Target, a bacterial mitomycin resistance protein: MHPAKVKREHVQRLTDLPNIGPAMAADLQMLGISRPEQLTGRDPYALYDELCAVTATRHDPCVIDVFISVVRFMDGGEARAWWAFTAERKGFLGEG

Starting antibody Fv: VH: QITLKESGPTLVKPTQTLTLTCTFSGFSLRTIGVWDSWIRQPPGKALEWLASILIRGTKLYNPSLKSRLTVTKDTSKNQVVLTMTNMDPVDTATYYCARLFFDPEDYWGQGTLVTVSS VL: DIQMTQSPSSLSTSVGDRVTITCRASQDSRNTLAWYQQKPGKAPKLLIYDASKLQSGVASRFSGSGSGTDFTFTISSLQPEDVATYFCQQLGKYSVTFGQGTKLEIK

Predicted starting complex, target first:
């Protein structure tokens, strides 16, 4: 769902989360995540590792930014566009 | 320059535990989406994958050897460590560390021959 | 668990000949199949990834094709320096599987 349309009190399904469409929801389900509350306290970088392992594919790094956005939202943060987290990701990974 | 180098004993007695270290130079163990891996090859035989470890510590093991294997990562030393218990003469092989997932390139160490004999 | 069946196990042919090596996976590989060249005493060298993509710096006489479970590696015109053992390799769910190899020799 587009972050501007997200209402915390109406979040029931994965696709109600910021930045989550059907494809990302299917990815989360492959990780054993079927409900939004299962994202609380998760490590976005560990979720990305697991996704790469289960799909045998190296995914676009922006997927990490999407995971940061939904974990932060479930931890009480505001719904934000995934690209708001790109600089943080690059800093954490030491990307030059 | 990016390099991987295996280090550890070249001769091990049966029943002993083998510990091998892979040291990475020229890039970080914080690279996302790659499989930092151990692969072995008995003389004249096929490659056999042993274990892999990802950036956040997700560990993957060859199911036939899982009970004997432990892989760990030390990012402060740029090292990936393999431990293999209860060594036997059939485990005599060249042991490689490698960074797999081929985009833009995979990287292999030169390999280290480990001989298991009394 | 993905099983890899590589054939032939060995091949002897002449310089300039076309060489064909096949791999069959027991399950759909989603085109994660790679082909490696290994010379004696050396680590494997990646030639082909994602079934058909040529690695940078690899000669154009090498190619790969196929999808699903059946994959083919081809050398269009064998050169003396191509004497090696060739392996297919597949990423599976939480695993890596190698073919048993094909030893290529010149008559």
């Amino acid at each position: 769902m587009h972050p501007a349309k997200v209402k915390r009190e109406h979040v029931q399904r994965l696709t109600d989360l910021p930045n989550i469409g059907p494809a990302m929801a299917a990815d989360l389900q492959m990780l054993g995540i079927s409900r939004p509350e299962q994202l609380t306290g998760r490590d976005p970088y560990a979720l990305y590792d697991e996704l790469c392992a289960v799909t045998a594919t190296r995914h676009d790094p922006c997927v990490i930014d999407v995971f940061i956005s939904v974990v932060r939202f479930m931890d009480g943060g505001e719904a934000r566009a995934w690209w708001a987290f790109t600089a943080e990701r690059k800093g954490f990974l030491g990307e030059g | 320059q990016i390099t991987l180098k295996e280090s550890g004993p070249t001769l091990v007695k049966p029943t002993q535990t083998l510990t091998l270290t892979c040291t990475f130079s020229g890039f970080s163990l914080r690279t996302i989406g790659v499989w930092d891996s151990w692969i072995r090859q008995p003389p004249g035989k096929a490659l056999e994958w042993l274990a892999s470890i990802l950036i956040r510590g997700t560990k993957l093991y060859n199911p036939s050897l899982k009970s004997r294997l432990t892989v760990t990562k030390d990012t402060s030393k740029n090292q990936v460590v393999l431990t293999m218990t209860n060594m036997d003469p059939v485990d005599t092989a060249t042991y490689y560390c490698a960074r797999l997932f081929f985009d833009p390139e995979d990287y292999w160490g030169q390999g280290t021959l480990v001989t298991v004999s009394s | 668990d993905i099983q890899m069946t590589q054939s032939p196990s060995s091949l002897s042919t002449s310089v300039g000949d076309r060489v064909t090596i096949t791999c069959r996976a027991s399950q759909d590989s989603r085109n994660t199949l790679a082909w490696y060249q290994q010379k004696p005493g050396k680590a494997p060298k990646l030639l082909i990834y994602d079934a058909s993509k040529l690695q940078s710096g690899v000669a154009s006489r090498f190619s790969g094709s196929g999808s699903g479970t059946d994959f083919t590696f081809t050398i269009s015109s064998l050169q003396p320096e191509d004497v090696a053992t060739y392996f297919c390799q597949q990423l599976g769910k939480y695993s890596v599987t190698f073919g048993q190899g094909t030893k290529l020799e010149i008559k």

The site centred on a target helix running from Tyr45 to Thr55 and the following loop through Arg58, with Phe92 and Leu93 alongside. Binder residues are marked VH or VL and numbered sequentially along each chain; unmarked residues belong to the target. All structures and binding changes were computed, and none was measured in the lab. Each round mutated the parent sequence, meaning the best design up to that point.

Round 1 combined VH Val34Thr and VH Asp103Gly, at positions that only grazed Arg58. The pair was predicted to be harmless but no better, and was not kept. Neither new residue made a steady contact, and VH Arg30 lost its hydrogen bond to the Phe92 backbone, suggesting that these interactions mattered little.

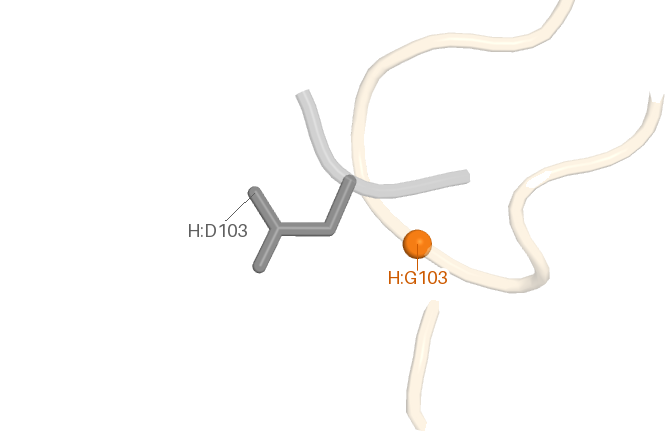
VH Asp103Gly, with the old side chain gray and the new orange; target residues, blue in the close-ups, are too distant to appear here. Here and below, any dashes link polar atoms that lie close in one sampled model; the text follows the consensus of the predictions, so the two can differ.

Round 2 paired VH Leu54Tyr with VL Lys93Tyr, replacing side chains that rested on Asp49 and Val54, respectively. This was expected to reduce affinity. The variant could not be placed reliably on the target; perhaps one of the rings was too bulky for the helix face.

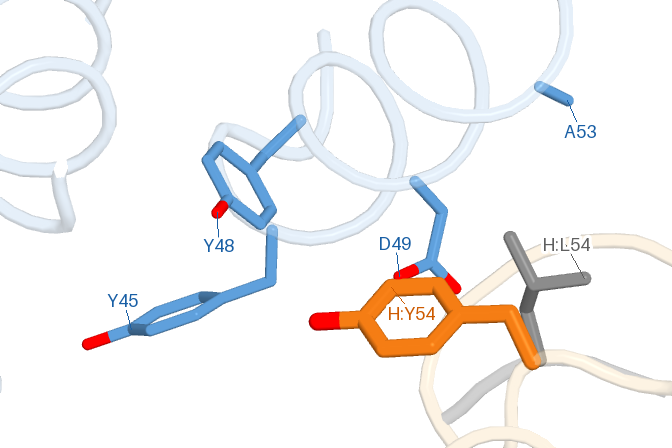
VH Leu54Tyr with Tyr45, Tyr48, Asp49 and Ala53.

Round 3 made VH Ile32Arg and VH Trp35Thr in CDR-H1. The isoleucine had touched Tyr48, Ile64 and Leu93, with a backbone hydrogen bond to Arg58, and the tryptophan had lain against Ala53. The pair was predicted to be very helpful and entered the parent sequence. The binder shifted: VH Arg32 brushed Gly91, Phe92 and Gly94, while VH Thr35 had no steady partner. VH Ile55 gained packing against Tyr48 and VH Thr58 against Asp49, although VH Arg30 and VL Tyr94 lost their hydrogen bonds to Phe92 and Ala53. Replacing a hydrophobic residue with a charged one, or removing the large ring, may have let CDR-H2 settle against the helix.

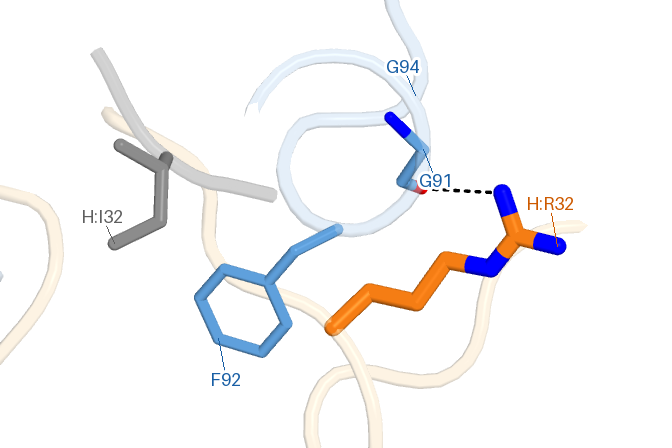
VH Ile32Arg with Gly91, Phe92 and Gly94.

Round 4 tried VH Arg32Tyr and VH Gly33Ile. The arginine had skimmed the surface around Phe92, and the glycine had formed a backbone-to-backbone hydrogen bond with that residue. Affinity was expected to fall sharply. No dependable pose emerged, possibly because a branched side chain in place of glycine obstructed the close backbone approach.

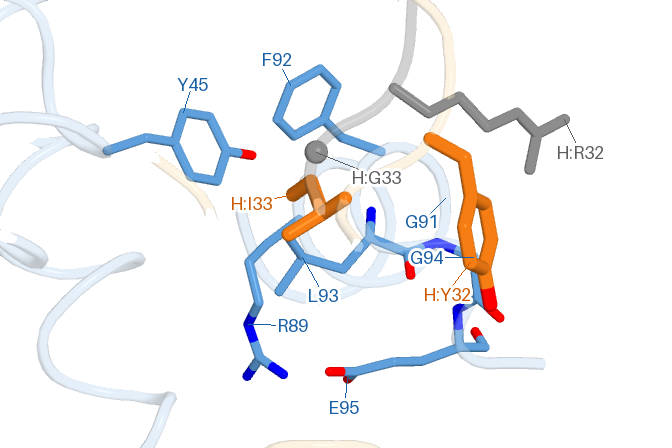
VH Arg32Tyr and VH Gly33Ile with Tyr45, Arg89 and Gly91 through Glu95.

Round 5 introduced VH Ile55Arg and VH Phe102Tyr. The isoleucine had nestled against Tyr45, Tyr48 and Leu93, its backbone bonded to Asp49, while the phenylalanine had met Tyr48 and Arg58. The mutations were predicted to be very harmful. The pose was uncertain, but forcing a charge into a hydrophobic patch was a plausible cause.

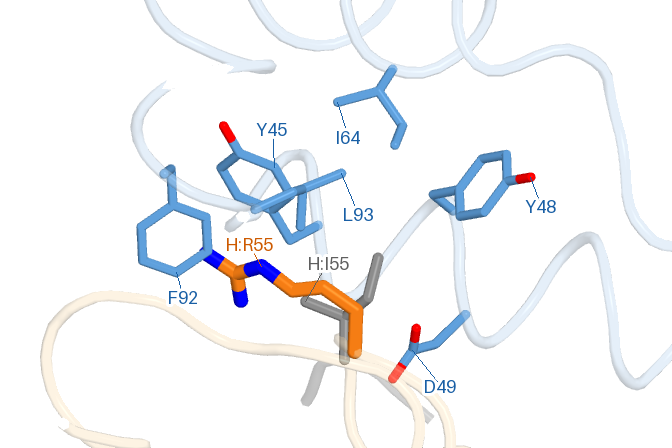
VH Ile55Arg with Tyr45, Tyr48, Asp49 and Leu93.

In round 6, VH Thr58Arg replaced a hydrogen-bond partner of Asp49, and VL Tyr94Asn replaced a residue lightly touching Ala53. Together they were expected to reduce affinity greatly. With no reliable structure, the loss could not be assigned to either.

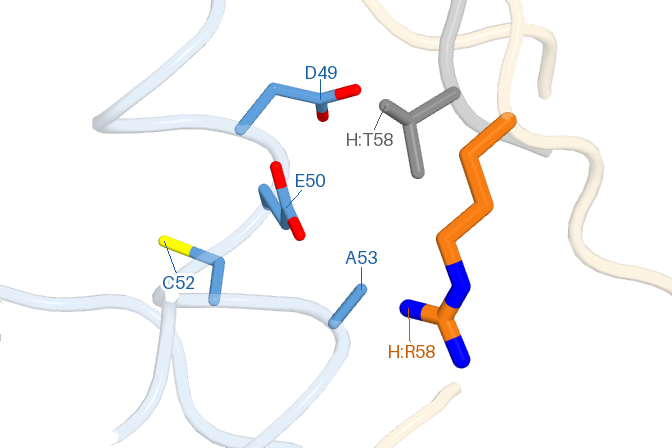
VH Thr58Arg with Asp49, Glu50, Cys52 and Ala53.

Round 7 combined VH Arg56Leu and VH Arg99Tyr. VH Arg56 had formed a salt bridge with Asp43, touched Tyr45, Ala46 and Phe92, and bonded to Asp49 through its backbone; VH Arg99 had no steady contact. The pair was predicted to be very harmful. In a shifted pose, the leucine kept the backbone bond but lay among Tyr45, Tyr48, Ile64 and Leu93, while VH Tyr99 grazed Arg58. VH Ile55 lost Tyr48, suggesting that the leucine competed for its hydrophobic patch.

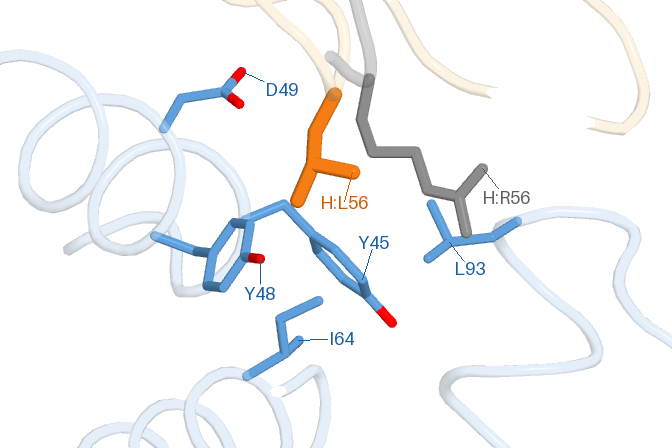
VH Arg56Leu with Tyr45, Tyr48, Asp49, Ile64 and Leu93.

Round 8 changed the same salt-bridging arginine alone, with VH Arg56Ser. This was expected to enhance affinity and was carried forward. Serine retained the Tyr45 and Ala46 contacts and the backbone bond to Asp49, and added a side-chain hydrogen bond to that aspartate. Elsewhere, VL Asp50 gained a salt bridge with Arg58 and VL Tyr94 regained its backbone bond to Ala53, while VH Thr58 stopped packing against Asp49. A small hydroxyl apparently suited this spot better than a long charged chain.

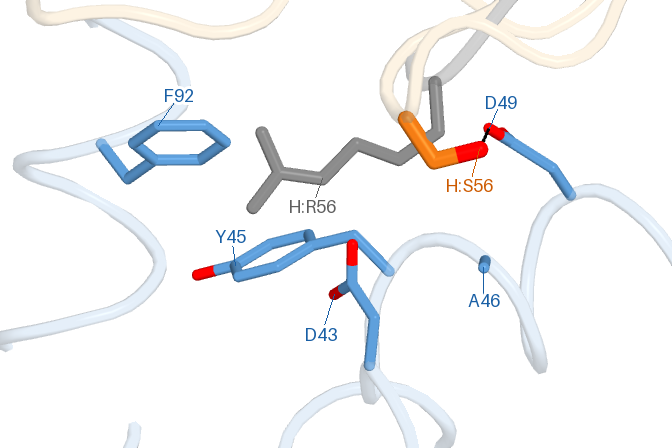
VH Arg56Ser with Asp43, Tyr45, Ala46, Asp49 and Phe92.

Round 9 tested VL Tyr94Asn by itself. Besides its backbone bond, the tyrosine now covered Ala53 and Val54. The mutation was predicted to be very harmful, and left no trustworthy pose. Asparagine could in principle make the same backbone bond, so the ring's packing on these small hydrophobic residues probably mattered.

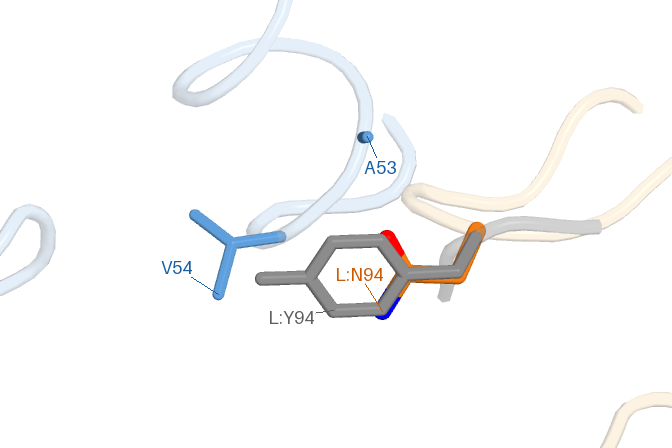
VL Tyr94Asn with Ala53 and Val54.

Round 10 made VH Arg32Leu, where the arginine lay against Phe92 and Gly94. A large drop in affinity was expected. The binder moved, with the leucine touching Pro61 and bonding to Arg58 through its backbone, as the starting isoleucine had bonded. VH Phe102 gained Ala56 and VL Lys93 paired with Glu50, but the links from VH Gly33 to Phe92, VH Ile55 to Tyr45 and VL Asp50 to Arg58 disappeared. An aliphatic residue here seemed to draw the loop into a poorer arrangement.

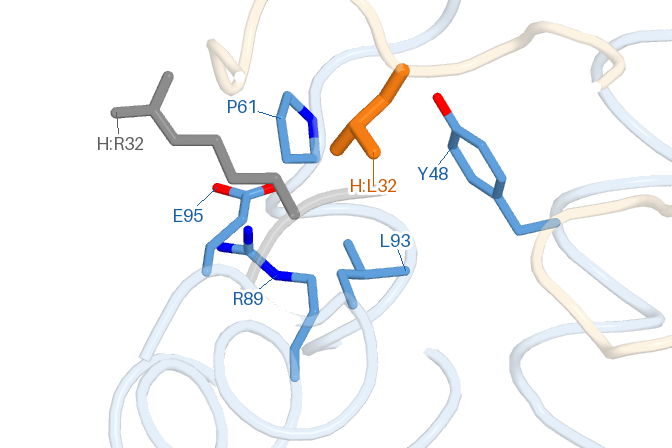
VH Arg32Leu with Tyr48, Pro61, Arg89, Leu93 and Glu95.

Round 11 brought VH Phe102Leu and VH Asp106Ser into CDR-H3. In this parent sequence the phenylalanine touched Cys52, and the aspartate had no lasting target contact. The pair was predicted to be helpful, and both were kept. VH Leu102 packed against Tyr48, perhaps fitting there more easily than a rigid ring, while VH Ser106 stayed out of steady contact.

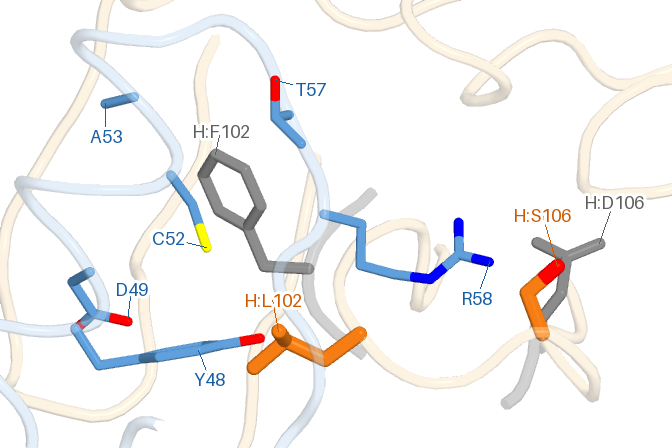
VH Phe102Leu and VH Asp106Ser with Tyr48, Cys52 and Arg58.

Round 12 joined VH Leu54His, at a contact with Asp49, to VL Tyr49Gln, at a framework position just reaching Arg58. They were expected to reduce affinity substantially, and the pose was unresolved. As in round 2, a ring at VH 54 may have fitted poorly, though a second mutation clouded both comparisons.

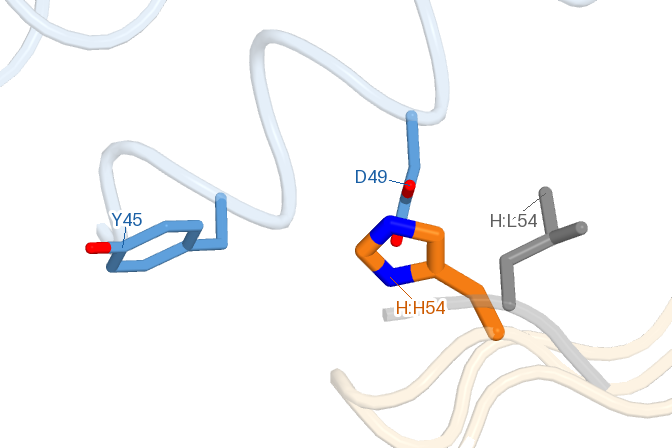
VH Leu54His with Tyr45 and Asp49.

Round 13 made VH Arg32Val and VL Arg30Lys. The first arginine had contacted Phe92 and Gly94, the second Thr57. This combination was predicted to be very harmful. Its contacts could not be read reliably, but the result agreed with the poor showing of other aliphatic residues at VH 32.

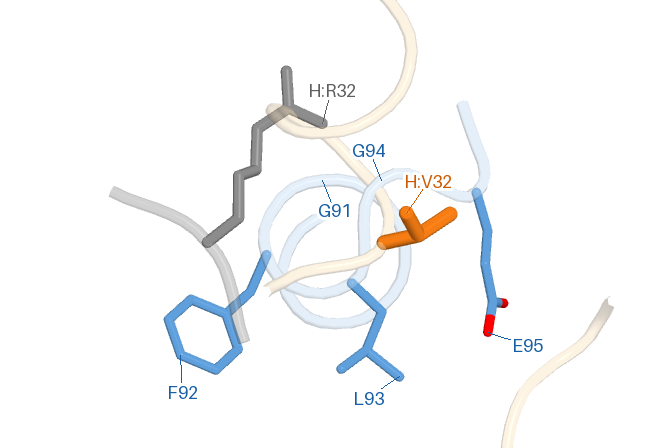
VH Arg32Val with Gly91 through Glu95.

Round 14 applied VH Leu102Phe, returning a ring to the position beside Tyr48 while retaining VH Ser106. It was predicted to be harmful. The phenylalanine missed Tyr48 and only brushed Arg58, which supported crediting the leucine in round 11.

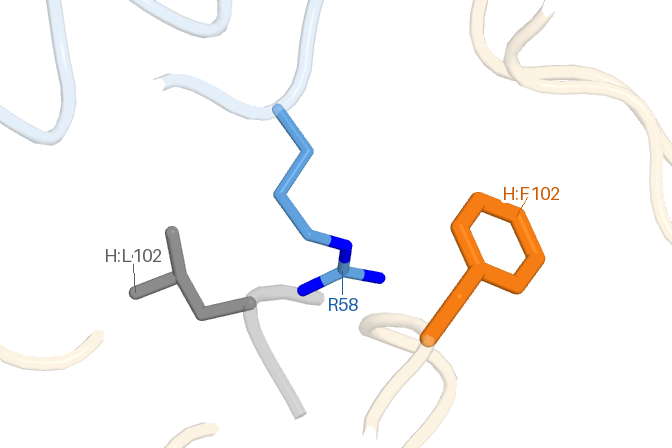
VH Leu102Phe with Arg58.

Round 15 altered CDR-L3 with VL Leu91Ile and VL Gly92Ala. The leucine had leaned on Arg58, and the glycine had lightly met Ala53 and Ala56. Affinity was expected to drop steeply. The alanine kept those faint contacts, but the isoleucine lost Arg58 and scarcely reached Ala56, perhaps because it branches closer to the backbone.

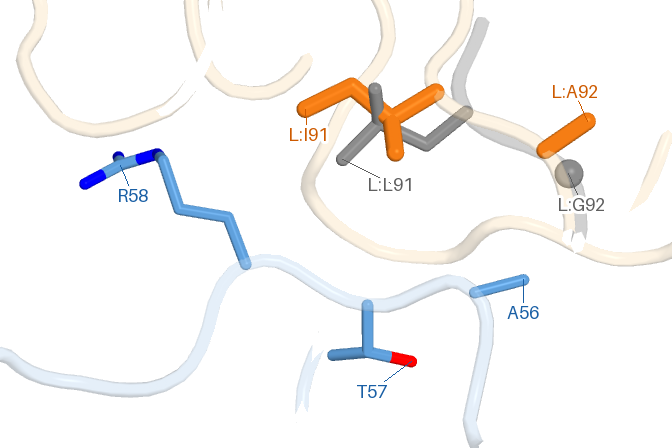
VL Leu91Ile and VL Gly92Ala with Ala56, Thr57 and Arg58.

In round 16, VH Leu102Ile changed a contact with Tyr48, and VL Asp50Leu replaced the salt-bridge partner of Arg58. The pair was predicted to be very harmful and gave no credible pose. Leucine could not balance the charge of Arg58, a likely cost, although the altered branching at VH 102 may have contributed.

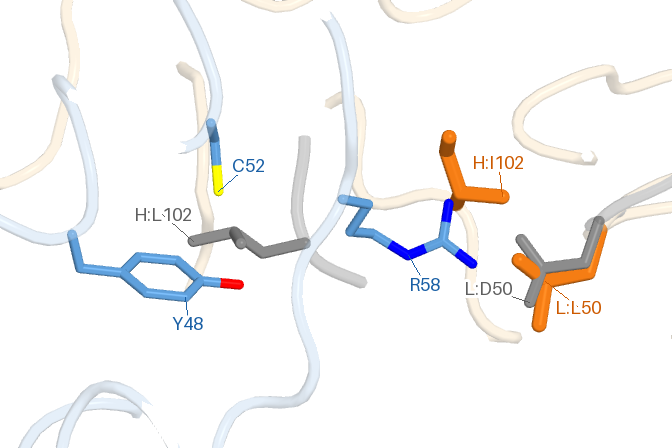
VH Leu102Ile and VL Asp50Leu with Tyr48, Cys52 and Arg58.

Round 17 tested VL Arg30Leu, at a residue resting on Thr57. It was expected to reduce affinity. Leucine still touched Thr57, but VH Leu102 lost Tyr48; the local contacts did not explain this effect on the other chain.

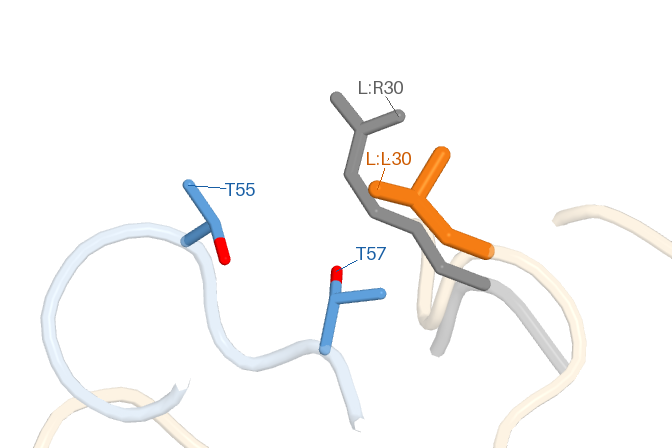
VL Arg30Leu with Thr55 and Thr57.

Round 18 made VL Ser29Met, where serine had only glancing contact with Ala56. The mutation was predicted to be very harmful. No reliable pose remained, and so faint a contact did not account for the loss, though the larger side chain may have disturbed CDR-L1.

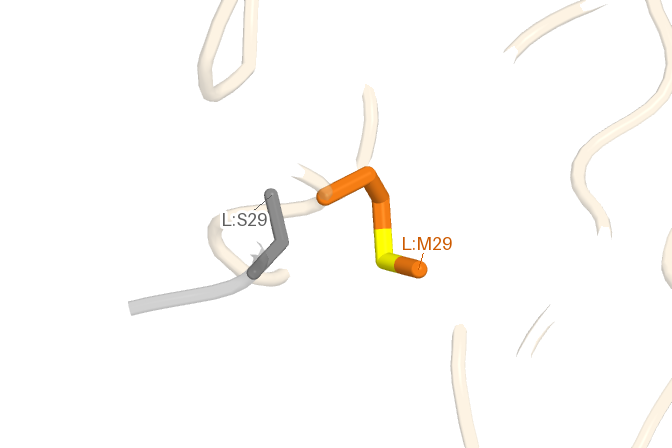
VL Ser29Met, with no target residue near enough to be drawn.

The best design was the parent sequence established in round 11: VH: QITLKESGPTLVKPTQTLTLTCTFSGFSLRTRGVTDSWIRQPPGKALEWLASILISGTKLYNPSLKSRLTVTKDTSKNQVVLTMTNMDPVDTATYYCARLFLDPESYWGQGTLVTVSS VL: DIQMTQSPSSLSTSVGDRVTITCRASQDSRNTLAWYQQKPGKAPKLLIYDASKLQSGVASRFSGSGSGTDFTFTISSLQPEDVATYFCQQLGKYSVTFGQGTKLEIK

It carried VH Ile32Arg, VH Trp35Thr, VH Arg56Ser, VH Phe102Leu and VH Asp106Ser. Its interface was modelled with confidence, and its predicted binding was far better than that of the start.

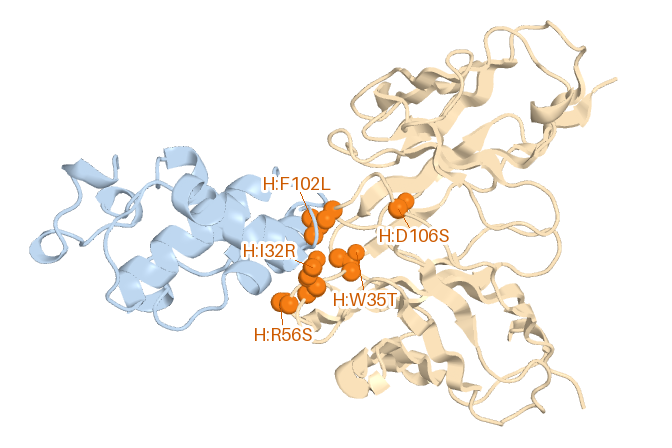
The final complex, with the target pale blue, the binder pale orange and side chains that differ from the start as orange spheres.

Overall, the predictions favored aliphatic packing on the target's helix, with VH Ile55 against Tyr45, Tyr48 and nearby Leu93, VH Leu102 against Tyr48, and VH Leu54 against Asp49. They also favored a small hydrogen-bonding residue at VH 56 for Asp49, and tyrosine at VL 94, which in the final model covered Ala53 and Val54 and hydrogen-bonded to Glu50. On one flank, arginine at VH 32 and glycine at VH 33 met the Phe92 region. On the other, Arg58 was best served by an acid at VL 50 and leucine at VL 91, while VL Arg30 and VL Thr32 rested on Thr57.

Single mutations argued against leucine at VH 32 or VL 30, phenylalanine at VH 102, asparagine at VL 94 and methionine at VL 29. Paired mutations argued less firmly against rings at VH 54, bulk at VH 33, charge at VH 55, leucine at VH 56 and removal of the partners of Arg58.